Client: The site I care about on the head-tail joining protein has a striking tyrosine, set on a strand with lysine and arginine side chains nearby.

The target sequence is: MFFATPKLPRALLHILTVSNRTFVRDPAAGGQSRPVDEPVTSFWGIVMPLSNLDLKRLPEGSYTYNSQKLYTDDPVEIKPGQVILDTYDGQKYTVSQELSHNSIHPMVRYIVEGVKK

The starting design, a helical minibinder of 92 residues, is: SREERDRKVAIIFDEMRELLVEKGASQEILDTVDAFERALDEGDEDGAFRYLVELLVQVYPNEVLALLYILGDNYLPDDYFQEAYRRMLEAR

Here is the predicted structure of the unmutated complex.
């Protein structure tokens, strides 16, 4: 239980949208399933590339070269498997894990995976 | 990428200086920010720890605290960061 929750820096903050991903059949595509992202809420966050320290301390196989770290101080509930859309540049990420519950950091942190075409 | 991380880190330091100037921070505090940045650039973990502790103890605006947390989380080993955080709480 910690206080003095820090405010995130304005210069790096993006408006991010967290969504639940579901799959629906597409009759026009022969019944193939395609993802539909249903928005839950928007929040302020910062996505940063992993540091060398992150690479040393994360379990092998728990990240890729596309993995990044998401910081937020908004009271948003984010779960593994959800999709993050960066509304500033259109980049999407899949949430892979939460980091903050096992540390003294007052700020919730997540590992996310970039989704690219 | 390392270039993207370095660019974002530079933005973090620029915002930190701007906020501290806006809040009337002393030149000594601003000099400490510059020293912290140099320590990180040079890979001087012990120096970075000492400057981070000094800043965390003396700086109160939540925006600056968030910047210091992000920097510590990315550049300091967990035991250094945990100790810096402990010293900040003790001083408050």
């Amino acid at each position: 239980m910690f206080f003095a929750t820090p405010k995130l820096p304005r210069a790096l903050l993006h408006i991010l949208t967290v969504s639940n991903r579901t799959f629906v059949r597409d009759p026009a595509a022969g019944g193939q399933s395609r993802p539909v992202d249903e928005p839950v809420t928007s929040f302020w966050g910062i996505v940063m590339p992993l540091s060398n320290l992150d690479l040393k301390r994360l379990p092998e196989g728990s990240y890729t070269y596309n993995s990044q770290k998401l910081y937020t101080d908004d009271p948003v509930e984010i779960k593994p498997g959800q999709v993050i859309l960066d509304t500033y540049d259109g980049q999407k990420y899949t949430v892979s894990q939460e980091l903050s519950h096992n540390s003294i950091h007052p700020m919730v942190r997540y590992i996310v995976e970039g989704v690219k075409k | 990428s390392r270039e993207e991380r370095d660019r974002k880190v530079a933005i973090i330091f620029d915002e930190m200086r701007e906020l501290l100037v806006e809040k009337g921070a002393s030149q000594e505090i601003l000099d400490t920010v510059d020293a912290f940045e140099r320590a990180l650039d040079e890979g001087d973990e012990d120096g970075a720890f000492r400057y981070l502790v000094e800043l965390l103890v003396q700086v109160y605006p939540n925006e600056v605290l968030a910047l210091l947390y992000i920097l510590g989380d990315n550049y300091l080993p967990d035991d250094y960061f945990q100790e810096a955080y402990r010293r900040m709480l003790e001083a408050r």

Consultant: That is the target's Tyr71. The binder lays helix 4 against it, with helices 1 and 5 covering neighbouring patches. All the structures and binding effects we discuss are computed, and none is measured.

Client: What does Y69T do in the binder's helix 4?

Consultant: Predicted affinity is about the same. Tyr69 rests against the target's Pro106 and Met107, and the smaller threonine still reaches both, so the aromatic ring seems dispensable for covering that loop. The starting sequence remains our working design, against which the next variant is judged.

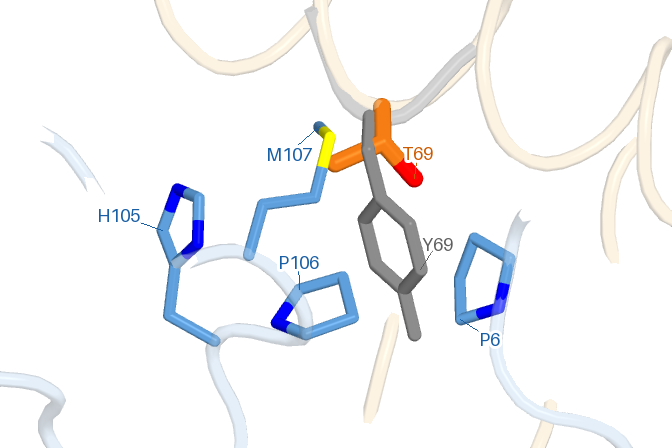
Y69T, with the old side chain in gray, the new one in orange, and target residues Pro6, His105, Pro106 and Met107 in blue. Here and below, any dashes link polar atoms that lie close in one sampled model; the description keeps to bonds found in a majority of the models.

Client: And the charge reversal D78R, in helix 5?

Consultant: It leaves predicted binding essentially unchanged. Asp78 forms a salt bridge with the target's Arg57, whereas arginine only grazes Arg57 and Asn102. That bridge apparently contributes little in this background. Asp78 stays.

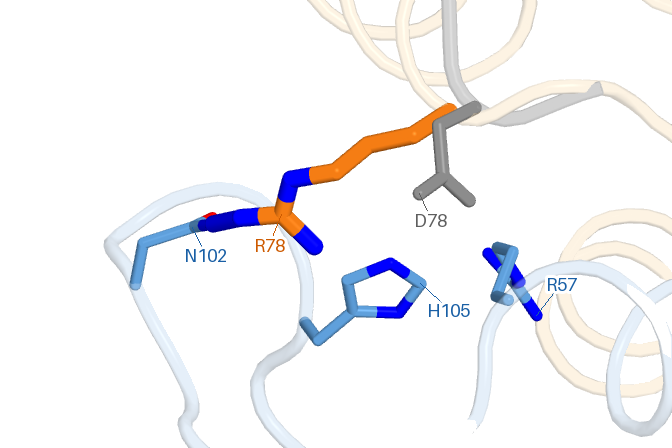
D78R beside the target's Arg57, Asn102 and His105.

Client: How does D73Q fare, back in helix 4?

Consultant: Predicted affinity is far lower. Asp73 makes salt bridges with the target's Arg57, Lys69 and Arg109, and hydrogen bonds to Tyr71. Glutamine can hydrogen bond but has no negative charge to offer this basic cluster, which is the likely cause. The variant cannot be placed reliably on the target, so its own contacts are unknown.

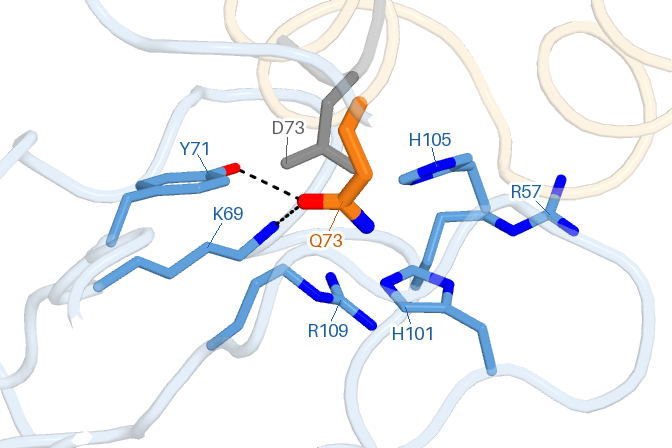
D73Q among target residues including Arg57, Lys69, Tyr71 and Arg109.

Client: What about R5F in helix 1?

Consultant: That mutation is predicted to boost binding greatly. Arg5 lies against the target's Pro49 and Ser51 and hydrogen bonds to the backbone of Leu50. Phenylalanine gives up the hydrogen bond, keeps the packing and adds Met48. A flat, nonpolar ring probably suits this methionine and proline surface better than a flexible, charged chain. R5F enters the working design.

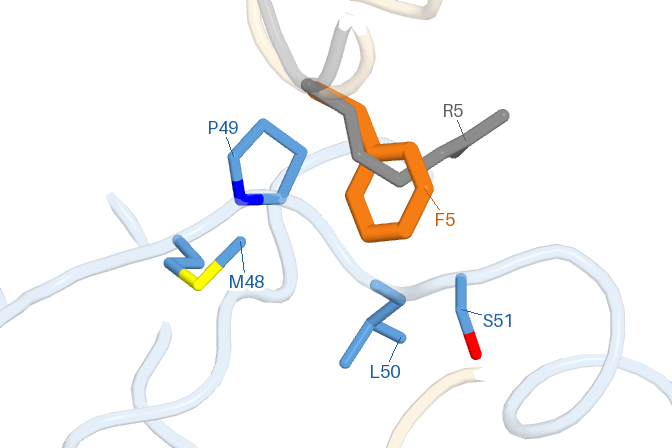
R5F with the target's Met48, Pro49, Leu50 and Ser51.

Client: Suppose we add F81L in helix 5.

Consultant: There is no appreciable change in predicted affinity. In this working design, Phe81 has no consistent contact with the target, and leucine merely brushes the target's His105. Neither is much engaged here, and the mutation is not carried forward.

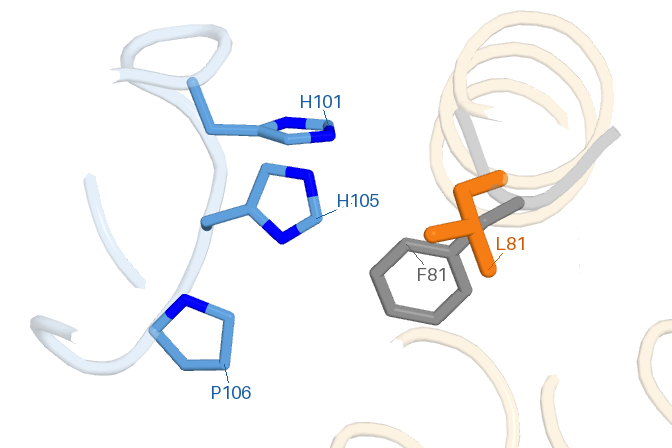
F81L near target residues His101, His105 and Pro106.

Client: What happens with N62L, early in helix 4?

Consultant: Predicted binding holds level. Asn62 only skims the target's Lys7, while leucine settles against it. A lysine's hydrocarbon stem can accommodate a nonpolar neighbour, but the closer contact brings no evident benefit, so Asn62 remains.

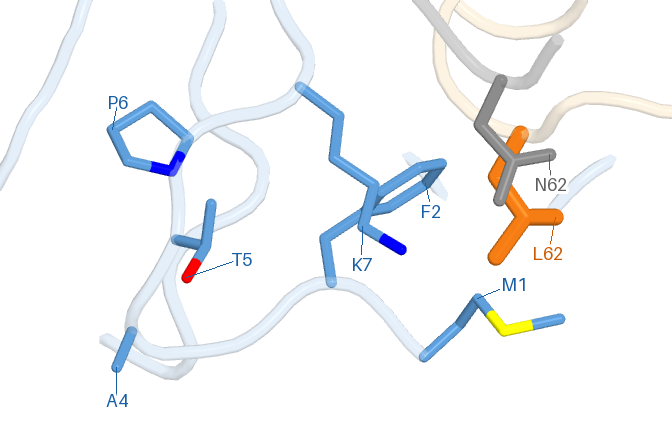
N62L alongside target residues including Thr5, Pro6 and Lys7.

Client: And a larger ring in that helix, Y69W?

Consultant: The variant has much the same predicted affinity. Tryptophan retains the tyrosine's contacts with the target's Pro106 and Met107 and extends to His105. With both threonine and tryptophan tolerated, size seems to matter little at this position. We keep Tyr69.

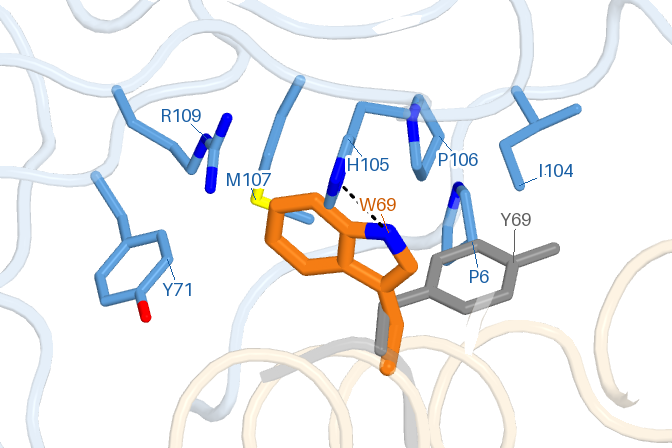
Y69W with nearby target residues, among them Tyr71, His105, Pro106 and Met107.

Client: How about E4M, near the start of helix 1?

Consultant: It is predicted to neither boost nor diminish binding. Glutamate and methionine both lean on the target's Pro49, so removing the charge gains this position no new partner. The working design still carries only R5F.

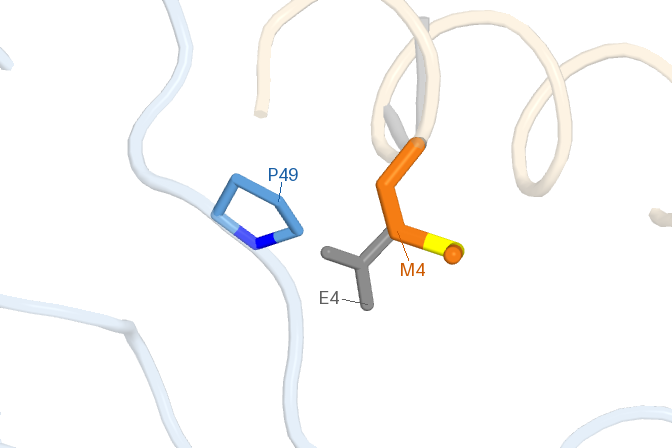
E4M next to the target's Pro49.

Client: What does D73I do in helix 4?

Consultant: It is predicted to diminish binding sharply. Isoleucine preserves the hydrogen bond from the binder's backbone to the target's Arg57 and still touches Arg109. However, the salt bridges disappear, along with the hydrogen bond to Tyr71. Packing alone evidently cannot replace a carboxylate among these positive charges, and Asp73 stays.

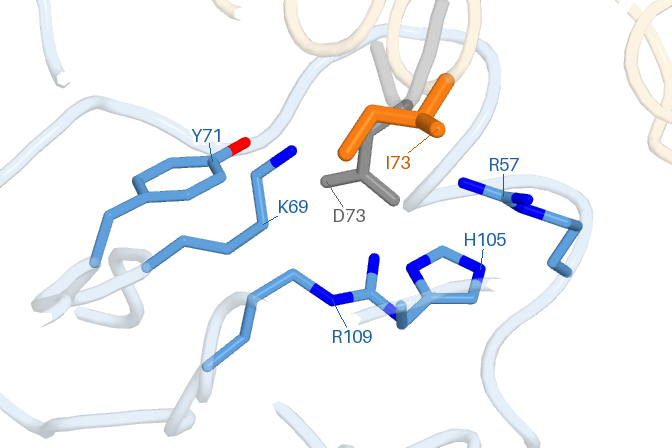
D73I amid the target's Arg57, Lys69, Tyr71, His105 and Arg109.

Client: And I11E, which puts an acid in helix 1?

Consultant: Predicted affinity is higher. Ile11 sits against the target's Leu12, which glutamate hardly reaches. Contacts shift around it: the binder's Lys8 and Ile12 leave Leu12, while its Glu15 moves onto Leu12 and loses a hydrogen bond to the backbone of target Arg10. The binder's Leu19 and Glu63 also meet the target's Pro9. This resettling may be the benefit, since the glutamate's own contacts do not explain it. The working design becomes R5F/I11E.

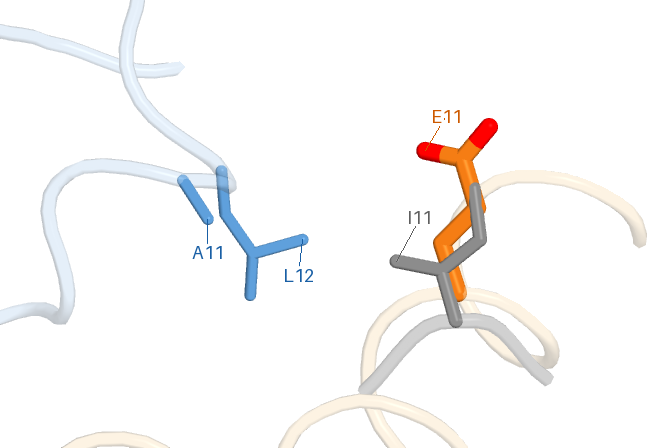
I11E beside target residues Ala11 and Leu12.

Client: What about V9F in the same helix?

Consultant: Here predicted affinity is much lower. Val9 scarcely touches the target's Met48. Phenylalanine presses against it, but the binder's Phe5 and Lys8 both lose their contact with that methionine. The bulky ring plausibly crowds out neighbours that already cover the surface well. We retain Val9.

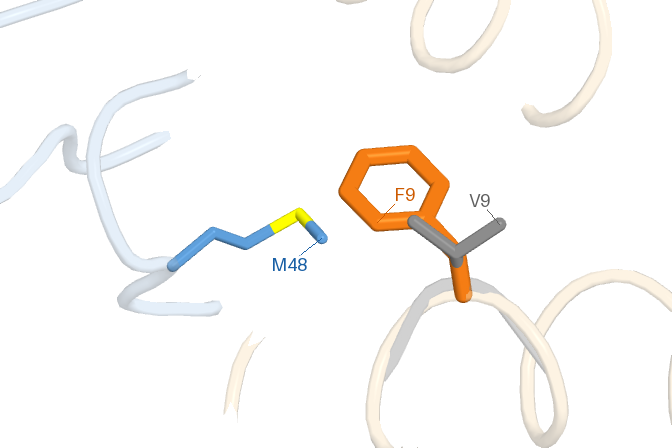
V9F with the target's Met48.

Client: How does L89A fare, toward the end of helix 5?

Consultant: Predicted binding barely moves. Leu89 touches the target's Phe3, and alanine makes no lasting contact. This peripheral packing appears expendable, though removing it gains nothing, so Leu89 stays.

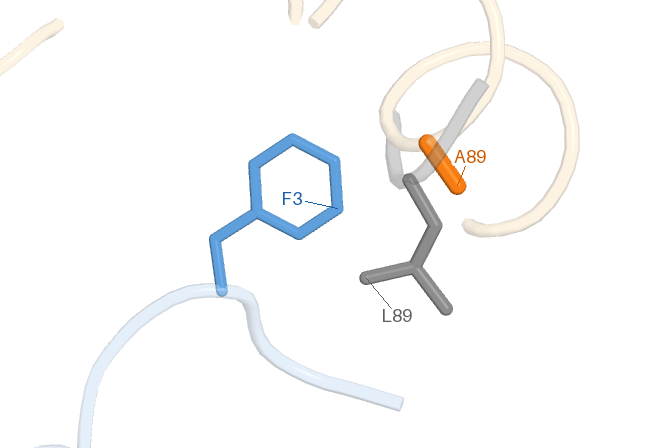
L89A near the target's Phe3.

Client: What does F81L do now, on top of R5F/I11E?

Consultant: This time it is predicted to boost binding. Phe81 now contacts the target's Ile104 and His105, and leucine keeps only Ile104. Meanwhile the binder's Asp78 gains packing with Ile104 and a hydrogen bond to His105, and its Arg2 gains a hydrogen bond to target Asn52. The smaller side chain may let helix 5 fit this loop better. The same mutation is neutral before I11E, so its value seems to depend on context. The working design becomes R5F/I11E/F81L.

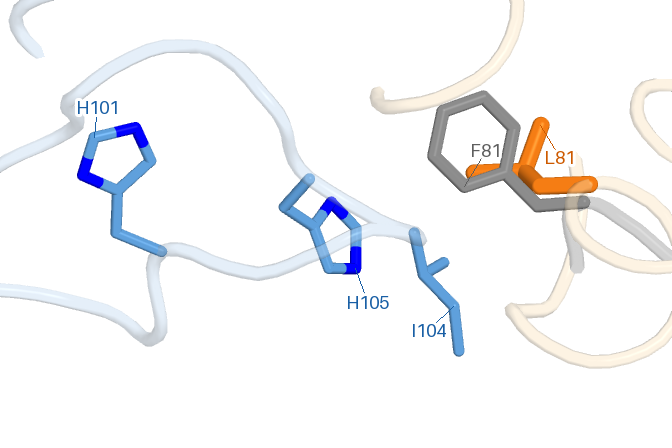
F81L with target residues His101, Ile104 and His105.

Client: And N62P in helix 4?

Consultant: Predicted affinity is lower. Asn62 now hydrogen bonds to the backbone of the target's Thr5, whereas proline only grazes Thr5 and Lys7. The binder's helix 5 also loses contacts with target Ile104 and His105. Proline cannot donate that hydrogen bond, but leucine, tolerated in an earlier background, lacks a side-chain donor too, so proline's constrained backbone may be part of the cost. Asn62 is retained.

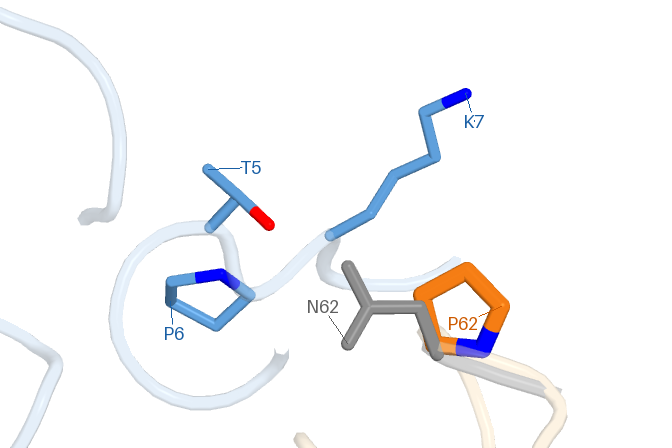
N62P beside the target's Thr5, Pro6 and Lys7.

Client: What does D78R do in the current working design?

Consultant: It is now predicted to diminish binding. Besides its salt bridge to the target's Arg57, Asp78 here nestles against Ile104 and His105 and hydrogen bonds to the histidine. Arginine loses all of this and just brushes His101, while the binder's Leu81 and Tyr85 lose interactions with Ile104. Asp78 has more to do than in the starting design, which may explain why the reversal is neutral there. We keep the aspartate.

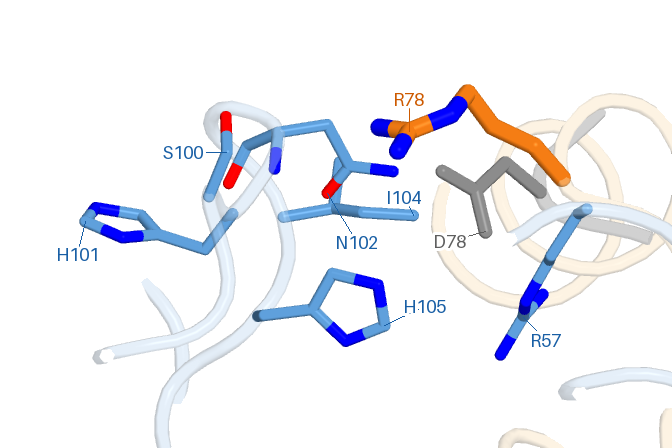
D78R among target residues including Arg57, His101, Ile104 and His105.

Client: How about R2S, at the tip of helix 1?

Consultant: Predicted affinity stays about where it is. Arg2 hydrogen bonds to the target's Asn52, and serine finds no regular partner. A hydrogen bond at a helix end probably competes with water and yields little net gain. The working design is unchanged.

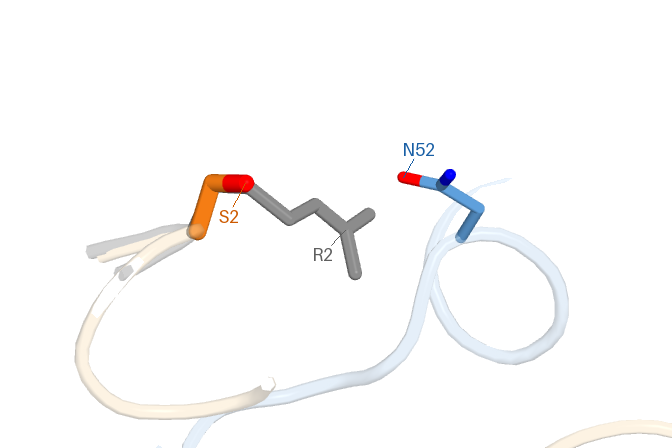
R2S next to the target's Asn52.

Client: What happens with D73L in helix 4?

Consultant: The variant's predicted affinity is far lower. Leucine lies against the target's His105 and Arg109 but forfeits the aspartate's salt bridges and its hydrogen bond to Tyr71. The binder's Tyr69 also loses interactions with target Tyr71, His105 and Pro106. Glutamine, isoleucine and leucine differ in shape and polarity, yet all lack a negative charge, which points to charge as the requirement. Asp73 remains.

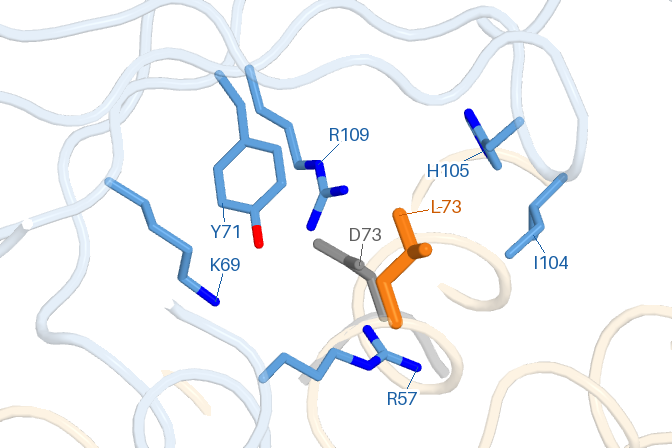
D73L with target residues including Arg57, Lys69, Tyr71, His105 and Arg109.

Client: And F5S in helix 1?

Consultant: That mutation is predicted to diminish binding. Phe5 spans the target's Met48, Pro49 and Ser51, while serine reaches only Pro49. Both long, charged arginine and small, polar serine trail phenylalanine, suggesting that this position benefits from a broad nonpolar surface. Phe5 stays.

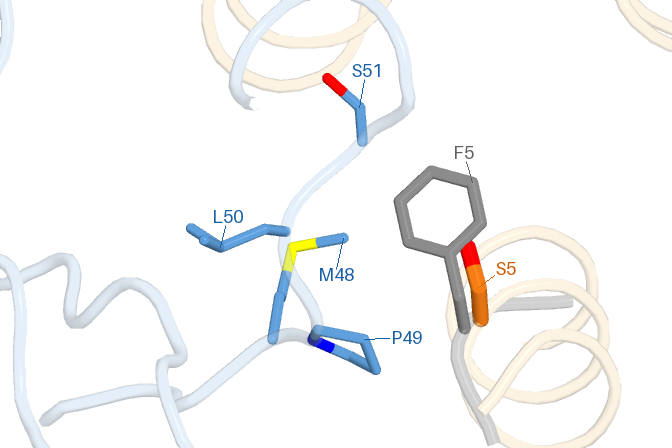
F5S alongside the target's Met48, Pro49, Leu50 and Ser51.

Client: Which design comes out best overall?

Consultant: R5F/I11E/F81L, with far higher predicted affinity than the start and a confidently modelled interface.

Its sequence is: SREEFDRKVAEIFDEMRELLVEKGASQEILDTVDAFERALDEGDEDGAFRYLVELLVQVYPNEVLALLYILGDNYLPDDYLQEAYRRMLEAR

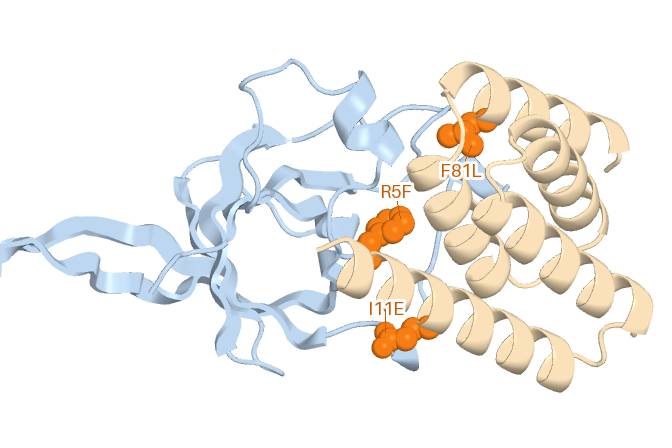
The whole final complex, with the target in pale blue, the binder in pale orange and the side chains of R5F/I11E/F81L as orange spheres.

Client: So what does this target want from a binder?

Consultant: Above all, the predictions favor aspartate at binder position 73, facing the target's Arg57, Lys69, Arg109 and Tyr71, and a large nonpolar side chain such as phenylalanine at position 5, over the target's Met48 and Pro49. They also favor glutamate over isoleucine at 11 and, with that in place, leucine at 81 and aspartate at 78, against the target's Ile104 and His105.

They argue against a neutral residue at 73, a bulky ring at 9, serine or arginine at 5, proline at 62, and arginine at 78 once that position engages the loop. Binder positions 2, 4, 69 and 89 tolerate the mutations we have covered. An added contact does not by itself mean higher predicted affinity, so judge each side chain by what happens to its neighbours too.